The starting design is an 85-residue helical minibinder that rests its second and third helices against a GNAT family acetyltransferase from Legionella. The structures and effects described here all come from computational prediction, not measurement, and real binding may differ.

Target sequence: MTIYNAKEIESTRLLLTKPTNKDVPILENLWRNEAVRKFLGGTLTDEIIHQRIADLQNHWELYNFGLLVVFEKFSQQIMGLCGLHHSDDGIEISYMFFPDFWEKGFASEAVKACVAYGFNVLKIERIIAITQLENTKSCRLLNKIGMRHISNFMRFNAIQSVYELKR

Starting binder sequence: GLDEVIAKLPEEVQKKYKILQNMEARQKTEPGVSLGSLRSHQRNFLKSLVSSLSEEDSEEAAEQYVVVERELAKLEKEMEEAKKQ

Predicted structure:
């Protein structure tokens, strides 16, 4: 059963919560990890990482929703980030998980929970996702969630696939 | 102007405005900060103000509405021109 409130989503194995300052040092490591960033434009400098953290905090202040820290209930470990945010093309879902948590269905569980929250609590009518065409694992995840591939475009010498889901 | 209108509104609104001003300052000095994303945030903010001010029945709210609506119209014109590129 998924439990919703303004700043917290619960799923079977996961707790997704609004980032706090204590979470930041661990979250920053997502942008320093080469495997995580393989299909996201590569690792970032500390200066840019600090700006990415400020941007996600600002999004929460502006809209009262945004990227959530994903915790595993059992271990209470931070697994990554997953959540909805404004983008140029509408409301976008984004996610990044530390490699130790890949291939265990955690990302799929988190994405499903965020989509349900967006449709049912935030009353969002349309969610998009953008991932590199060559990121076949991400493309398969989005397909399994029920998102439809609607277009491609070029960014940083890599084809980006755009997916869409309507309520 | 808009600064003076915002200064008279609730603290939560003033905080959001400050965030947007900081983002705009960054956009002017840092390559890679998306102008389109900034403009979308600014539009969302101004639309929210137009909506709330149009629901208030006071002369002050009516005067504030005109200022905010003018800024929104200017921003939307800028965003439309950018799409033609």
């Amino acid at each position: 059963m998924t439990i919703y409130n303004a700043k917290e989503i619960e799923s079977t194995r996961l707790l997704l919560t609004k980032p706090t300052n204590k979470d930041v040092p661990i979250l920053e490591n997502l942008w320093r990890n080469e495997a995580v960033r393989k299909f996201l434009g590569g690792t970032l400098t500390d200066e840019i990482i600090h700006q990415r953290i400020a941007d996600l905090q600002n999004h929460w202040e502006l809209y009262n929703f945004g990227l959530l820290v994903v915790f595993e209930k059992f271990s209470q470990q931070i697994m990554g980030l997953c959540g909805l945010h404004h983008s140029d093309d509408g409301i976008e879902i984004s996610y990044m998980f530390f490699p130790d948590f890949w291939e265990k269905g955690f990302a799929s569980e988190a994405v499903k929970a965020c989509v349900a929250y967006g449709f049912n609590v935030l009353k969002i009518e349309r969610i998009i996702a953008i991932t590199q065409l060559e990121n076949t694992k991400s493309c398969r995840l989005l397909n399994k969630i029920g998102m439809r591939h609607i277009s491609n475009f070029m960014r940083f010498n890599a084809i980006q696939s755009v997916y869409e889901l309507k309520r | 102007g808009l600064d003076e209108v915002i200064a008279k509104l609730p603290e939560e609104v003033q905080k959001k405005y400050k965030i947007l001003q900081n983002m705009e300052a960054r956009q002017k000095t840092e390559p890679g900060v998306s102008l389109g994303s900034l403009r979308s945030h600014q539009r969302n903010f101004l639309k929210s103000l137009v909506s709330s001010l149009s629901e208030e029945d006071s002369e002050e709210a009516a005067e504030q509405y005109v200022v905010v609506e003018r800024e929104l119209a200017k921003l939307e014109k800028e965003m439309e021109e950018a799409k033609k590129q």

On the binder's second helix, Lys16, Ile19 and Leu20 gather around the target's Leu62, and Ile19 also lies against the target's Asn58 and Glu61. Farther along, binder Arg26 packs against and hydrogen bonds to target Gln51, and forms a salt bridge with target Asp55. From the third helix, binder His41 and Asn44 each meet target Tyr63 through both packing and a hydrogen bond. All these target residues are helical, whereas Asp88, which shares a backbone hydrogen bond with binder Ser37, lies in a target loop. Each round makes one substitution in the binder and is compared with the baseline, the best design up to that point.

The first round changes Ser37 to Glu, which is predicted to be tolerated. The backbone hydrogen bond to target Asp88 persists. A bond made through the main chain can be indifferent to the side chain, which may be why even a second acid near Asp88 costs nothing evident. The baseline keeps serine.

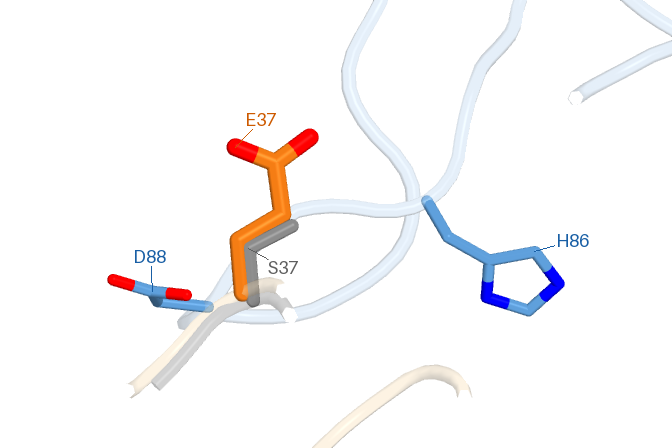
Ser37 to Glu, with the old side chain in gray, the new one in orange, and target His86 and Asp88 in blue. Here and below, any dashes link polar atoms that lie close in one sampled model; the text follows the consensus of the predictions, so the two can differ.

Val33 to Ile, in the loop between the binder's second and third helices, leaves predicted affinity about the same. Neither residue keeps a lasting contact with the target, so the extra carbon apparently finds no surface to bury. Valine stays.

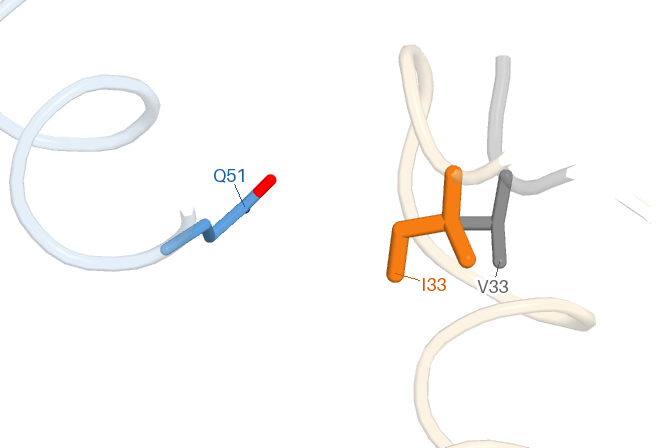
Val33 to Ile, shown with target Gln51.

With Lys16 to Tyr, on the second helix, predicted affinity falls sharply. The lysine lies against target Leu62, whereas the variant cannot be placed reliably on the target. Although lysine ends in a charge, its stem is a flexible hydrocarbon chain that can fit along a leucine. A broad, rigid ring may be unable to do so here, and the substitution is dropped.

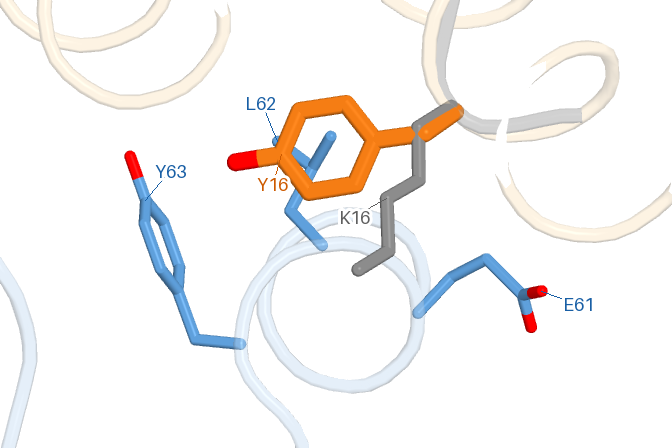
Lys16 to Tyr, with the variant laid onto the earlier design's pose beside target Glu61, Leu62 and Tyr63.

One helical turn along, Leu20 to Phe is predicted to be severely damaging. The original side chain meets target Leu62 in a nonpolar, leucine-to-leucine contact, and with phenylalanine no dependable binding arrangement emerges. Both residues are hydrophobic, which suggests that size and shape matter as well.

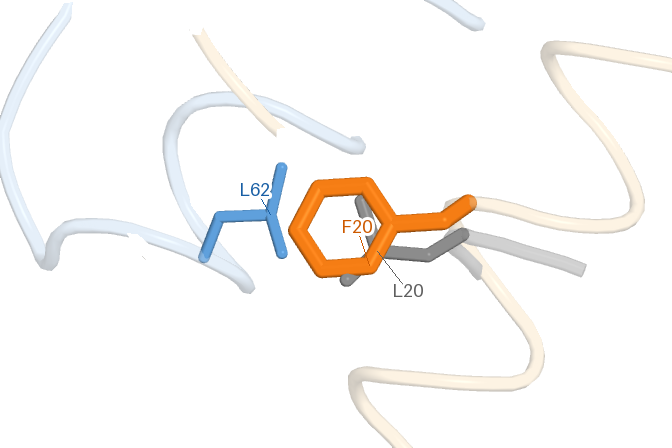
Leu20 to Phe, shown with target Leu62.

On the third helix, His41 to Met is predicted to impair binding greatly. Histidine both packs against target Tyr63 and hydrogen bonds to it, while the position of the methionine variant on the target is uncertain. Methionine has comparable bulk but lacks the flat ring and its polar nitrogens, and either loss could be responsible. Histidine is retained.

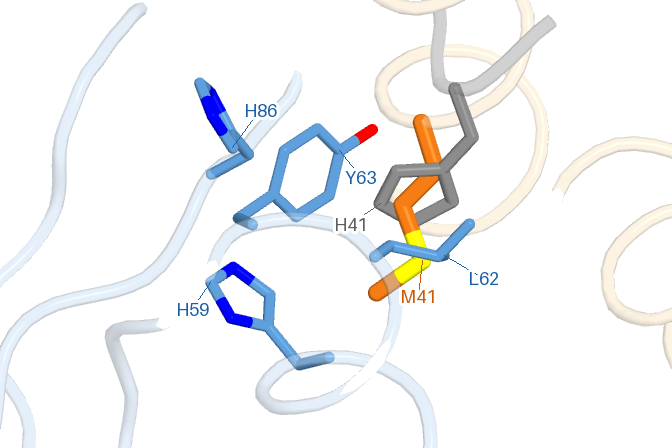
His41 to Met, with target His59, Leu62, Tyr63 and His86.

The next round changes Leu20 to Tyr, and predicted affinity falls steeply. The contact with target Leu62 gives way to a poorly defined complex. Adding a hydroxyl does not rescue the aromatic ring, consistent with a site that suits a compact aliphatic group.

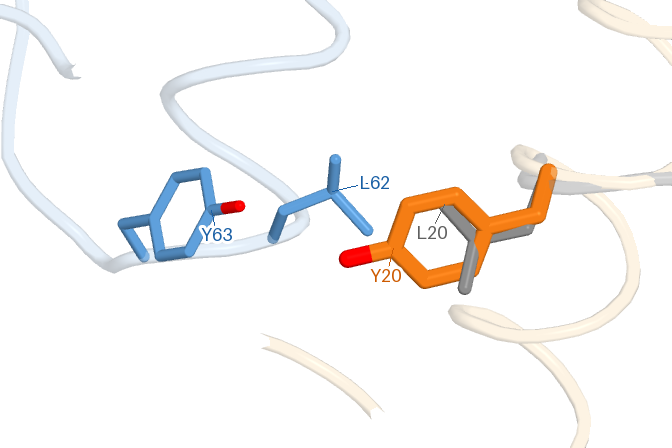
Leu20 to Tyr, shown with target Leu62 and Tyr63.

Leu20 to Ala is predicted to be damaging, though less so than the aromatic substitutions. This variant also lacks a well-defined placement. A lone methyl group probably cannot reach target Leu62 as leucine does, and the milder penalty suggests that leaving a gap costs less than crowding the site.

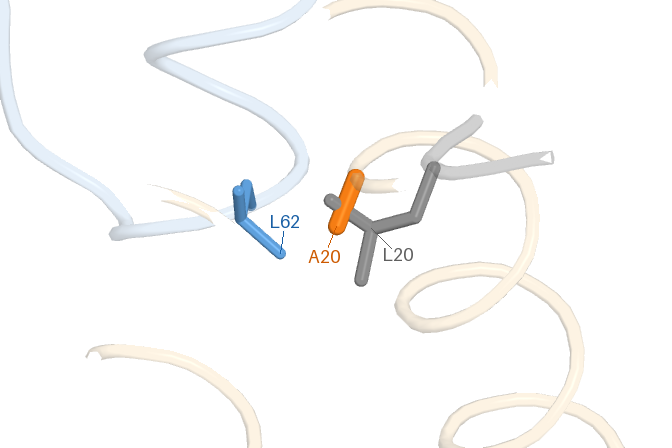
Leu20 to Ala, shown with target Leu62.

Leu20 to Trp brings a large fall in predicted affinity. With the biggest side chain in place of the leucine that met target Leu62, the binder again has no convincing seat. Taken together, the variants imply a narrow fit at this position, with alanine too small and the rings too bulky or wrongly shaped. Leucine remains in the baseline.

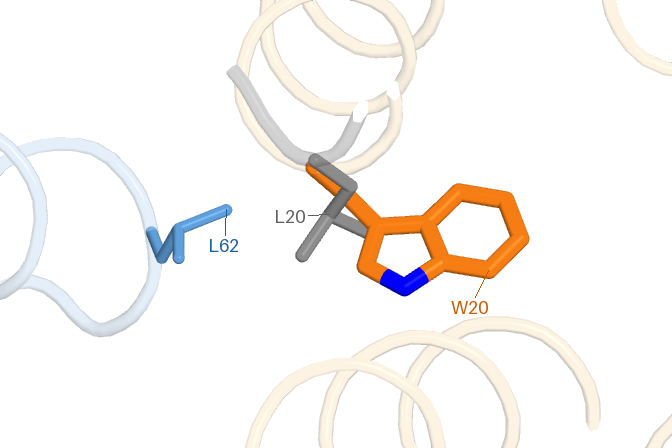
Leu20 to Trp, shown with target Leu62.

Changing Lys16 to Glu is predicted to be highly damaging. Where lysine rested on target Leu62, the variant yields no trustworthy arrangement. Glutamate has a shorter hydrocarbon stem and could be repelled by target Glu61. Since neutral tyrosine also fares badly, repulsion is unlikely to be the whole story, and lysine's shape and positive charge may both count. The starting design is still the baseline.

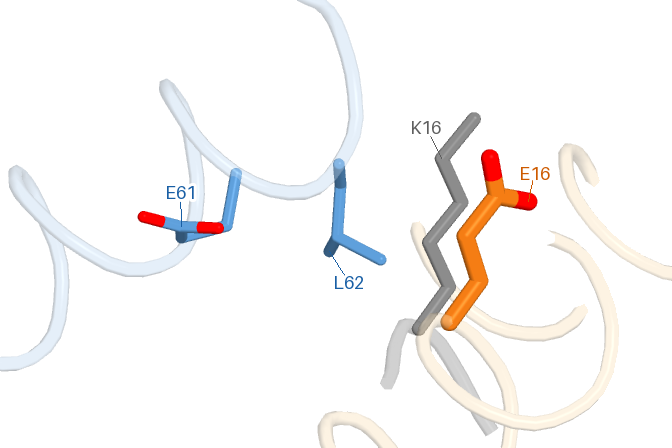
Lys16 to Glu, shown with target Glu61 and Leu62.

Ser40 to Thr, on the third helix, is predicted to improve binding and is carried forward. Serine has no stable target contact, but threonine hydrogen bonds to target Asp88. The binder also shifts, bringing its His41 against target Leu62 and losing the backbone bond from its Ser37 to Asp88. Threonine's added methyl group may help orient the hydroxyl, although the new bond and the shift cannot be credited separately.

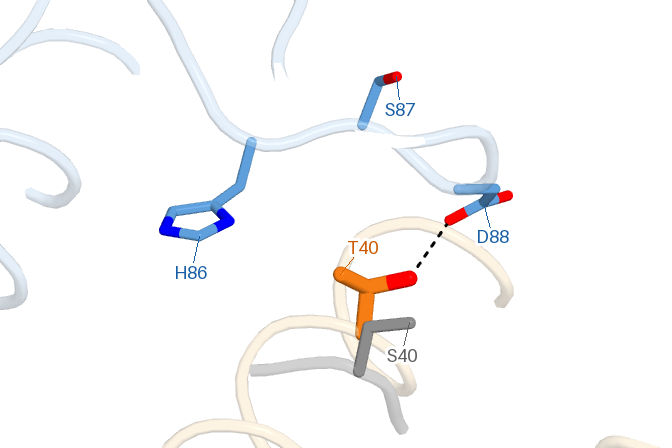
Ser40 to Thr, with target His86, Ser87 and Asp88.

In the loop after the second helix, Pro31 to Gly is predicted to be advantageous, and it joins Thr40 in the baseline. Proline makes no sustained contact, while glycine grazes target Ile48, Gln51 and Asp55. Elsewhere, binder Lys15 comes to rest on target Glu61, and the recently gained contacts of Thr40 with Asp88 and His41 with Leu62 disappear. Proline restricts the backbone and glycine frees it, so the benefit plausibly comes from letting the loop, and the binder with it, settle differently.

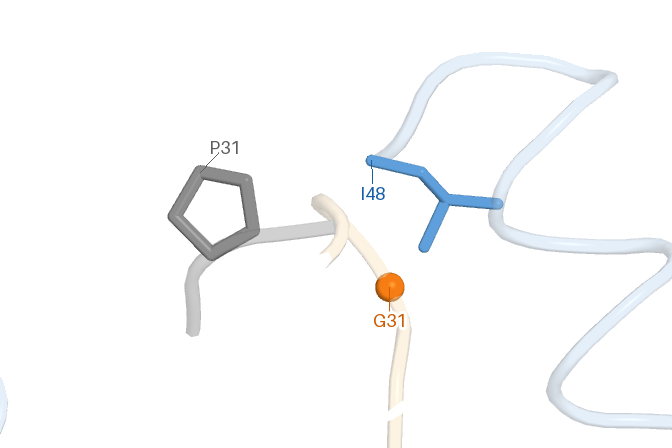
Pro31 to Gly, with the old binder laid onto the new pose and target Ile48 drawn.

Predicted affinity rises with Ser37 to Thr, which also enters the baseline. By now the serine only brushes target Asp88, and threonine extends that light contact to target His86 and Ser87. Its methyl group may fill a little space where the target's strand runs into the loop, but contacts this faint make the explanation tentative.

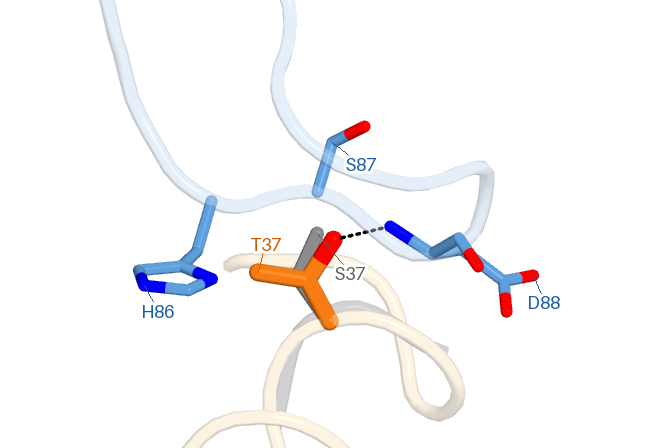
Ser37 to Thr, with target His86, Ser87 and Asp88.

Back in the binder's loop, Glu30 to His is predicted to impair binding. In the baseline, glutamate lies against target Ile48, presumably through the nonpolar carbons behind its charge. Histidine holds no steady contact there. Binder His41 regains its packing with target Leu62, but that apparently does not compensate, and glutamate is kept.

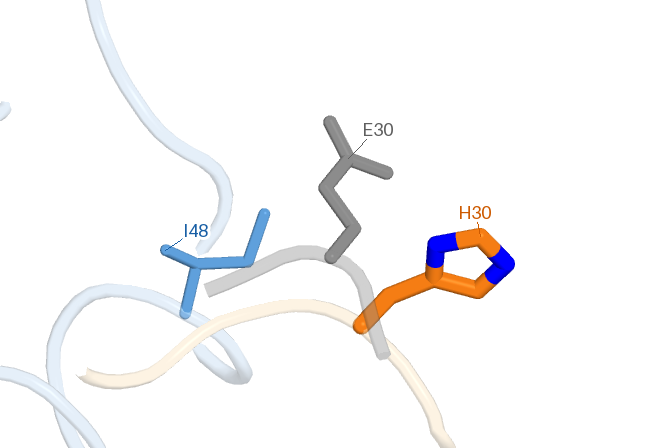
Glu30 to His, shown with target Ile48.

At the neighboring loop position, Thr29 to Ser is predicted to be neutral. Neither side chain engages the target consistently, so the methyl group that is removed seems to do little for the interface. The baseline is unchanged.

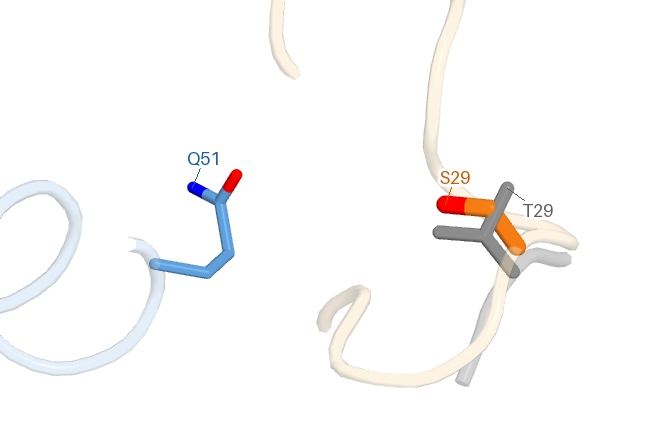
Thr29 to Ser, shown with target Gln51.

Ser34 to His, in the same loop, makes no appreciable difference to predicted affinity. Serine has no regular partner on the target, whereas histidine just reaches target Asp88, and binder Met23 gains packing against target Asn58. Additional contacts do not necessarily add up to a better design, and the substitution is not retained.

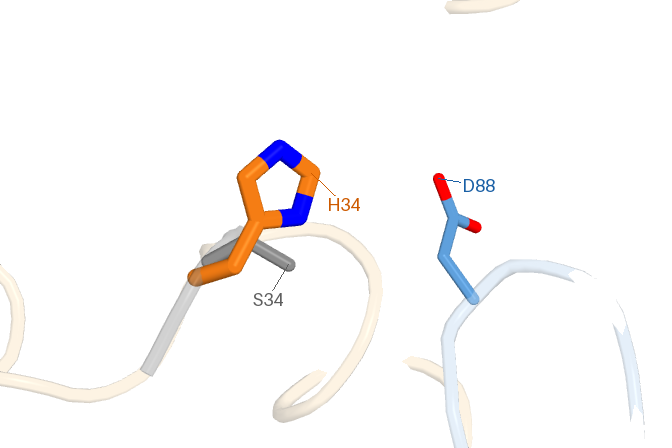
Ser34 to His, shown with target Asp88.

Thr29 to Gln is predicted to be tolerated, with no gain over the baseline. Like threonine and serine, glutamine forms no persistent target contact. The salt bridge between binder Arg26 and target Asp55 is lost without an evident penalty, which hints that this ion pair is not essential in this setting. Threonine stays.

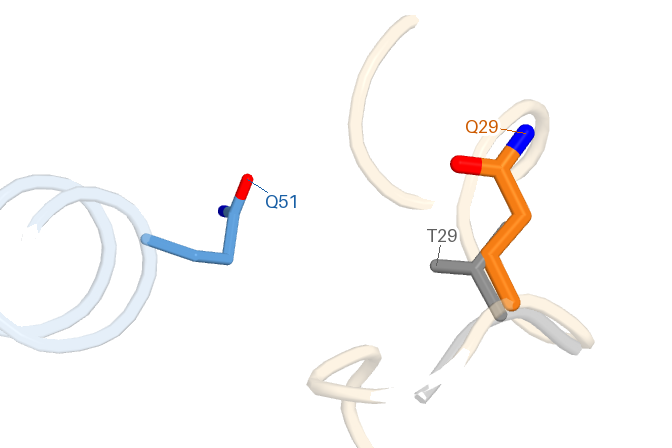
Thr29 to Gln, shown with target Gln51.

On the binder's fourth helix, Tyr65 to Lys is predicted to improve binding and is adopted. Neither residue is in steady contact with the target, so the contacts do not explain the result. An indirect effect through helix stability or overall charge is possible but remains conjecture.

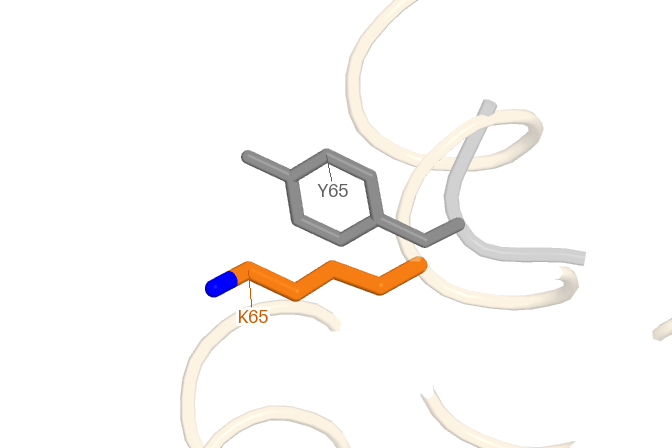
Tyr65 to Lys, with no target residue close enough to be drawn.

The best design overall therefore combines Pro31 to Gly, Ser37 to Thr, Ser40 to Thr and Tyr65 to Lys. It is predicted to bind far better than the starting design, and its interface is modelled with confidence.

Final binder sequence: GLDEVIAKLPEEVQKKYKILQNMEARQKTEGGVSLGTLRTHQRNFLKSLVSSLSEEDSEEAAEQKVVVERELAKLEKEMEEAKKQ

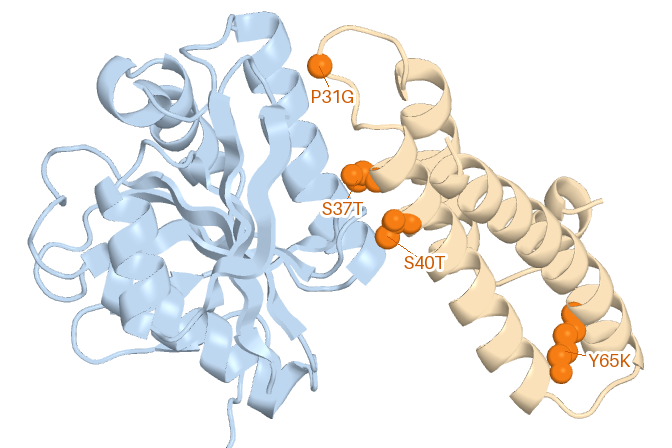
The whole final complex, with the target in pale blue, the binder in pale orange, and the side chains that differ from the start as orange spheres.

The predictions favor a binder that fits closely around the target's Leu62 and Tyr63. Leu62 is met by the aliphatic surfaces of binder Lys16, Ile19 and Leu20. Position 20 prefers a medium-sized branched hydrophobe, and position 16 a long, flexible, positively charged chain. Tyr63 is met by binder His41 and Asn44, polar residues that can pack and hydrogen bond at once. Around this core, binder Lys15 forms a salt bridge with target Glu61, Arg26 engages target Gln51 and Asp55, and Glu30 rests on target Ile48. The roles of Lys15, Ile19, Arg26 and Asn44 are inferred from contacts alone, since none is substituted.

At the margins, the predictions favor small adjustments: a flexible glycine at binder position 31 and threonines at 37 and 40, near the target's Asp88 loop. They also favor lysine at 65, for reasons the interface does not reveal. Binder positions 29, 33 and 34 accept the substitutions tried without benefit. The changes to avoid are those expected to disturb existing packing: an aromatic ring or alanine at 20, tyrosine or glutamate at 16, methionine at 41, and histidine at 30.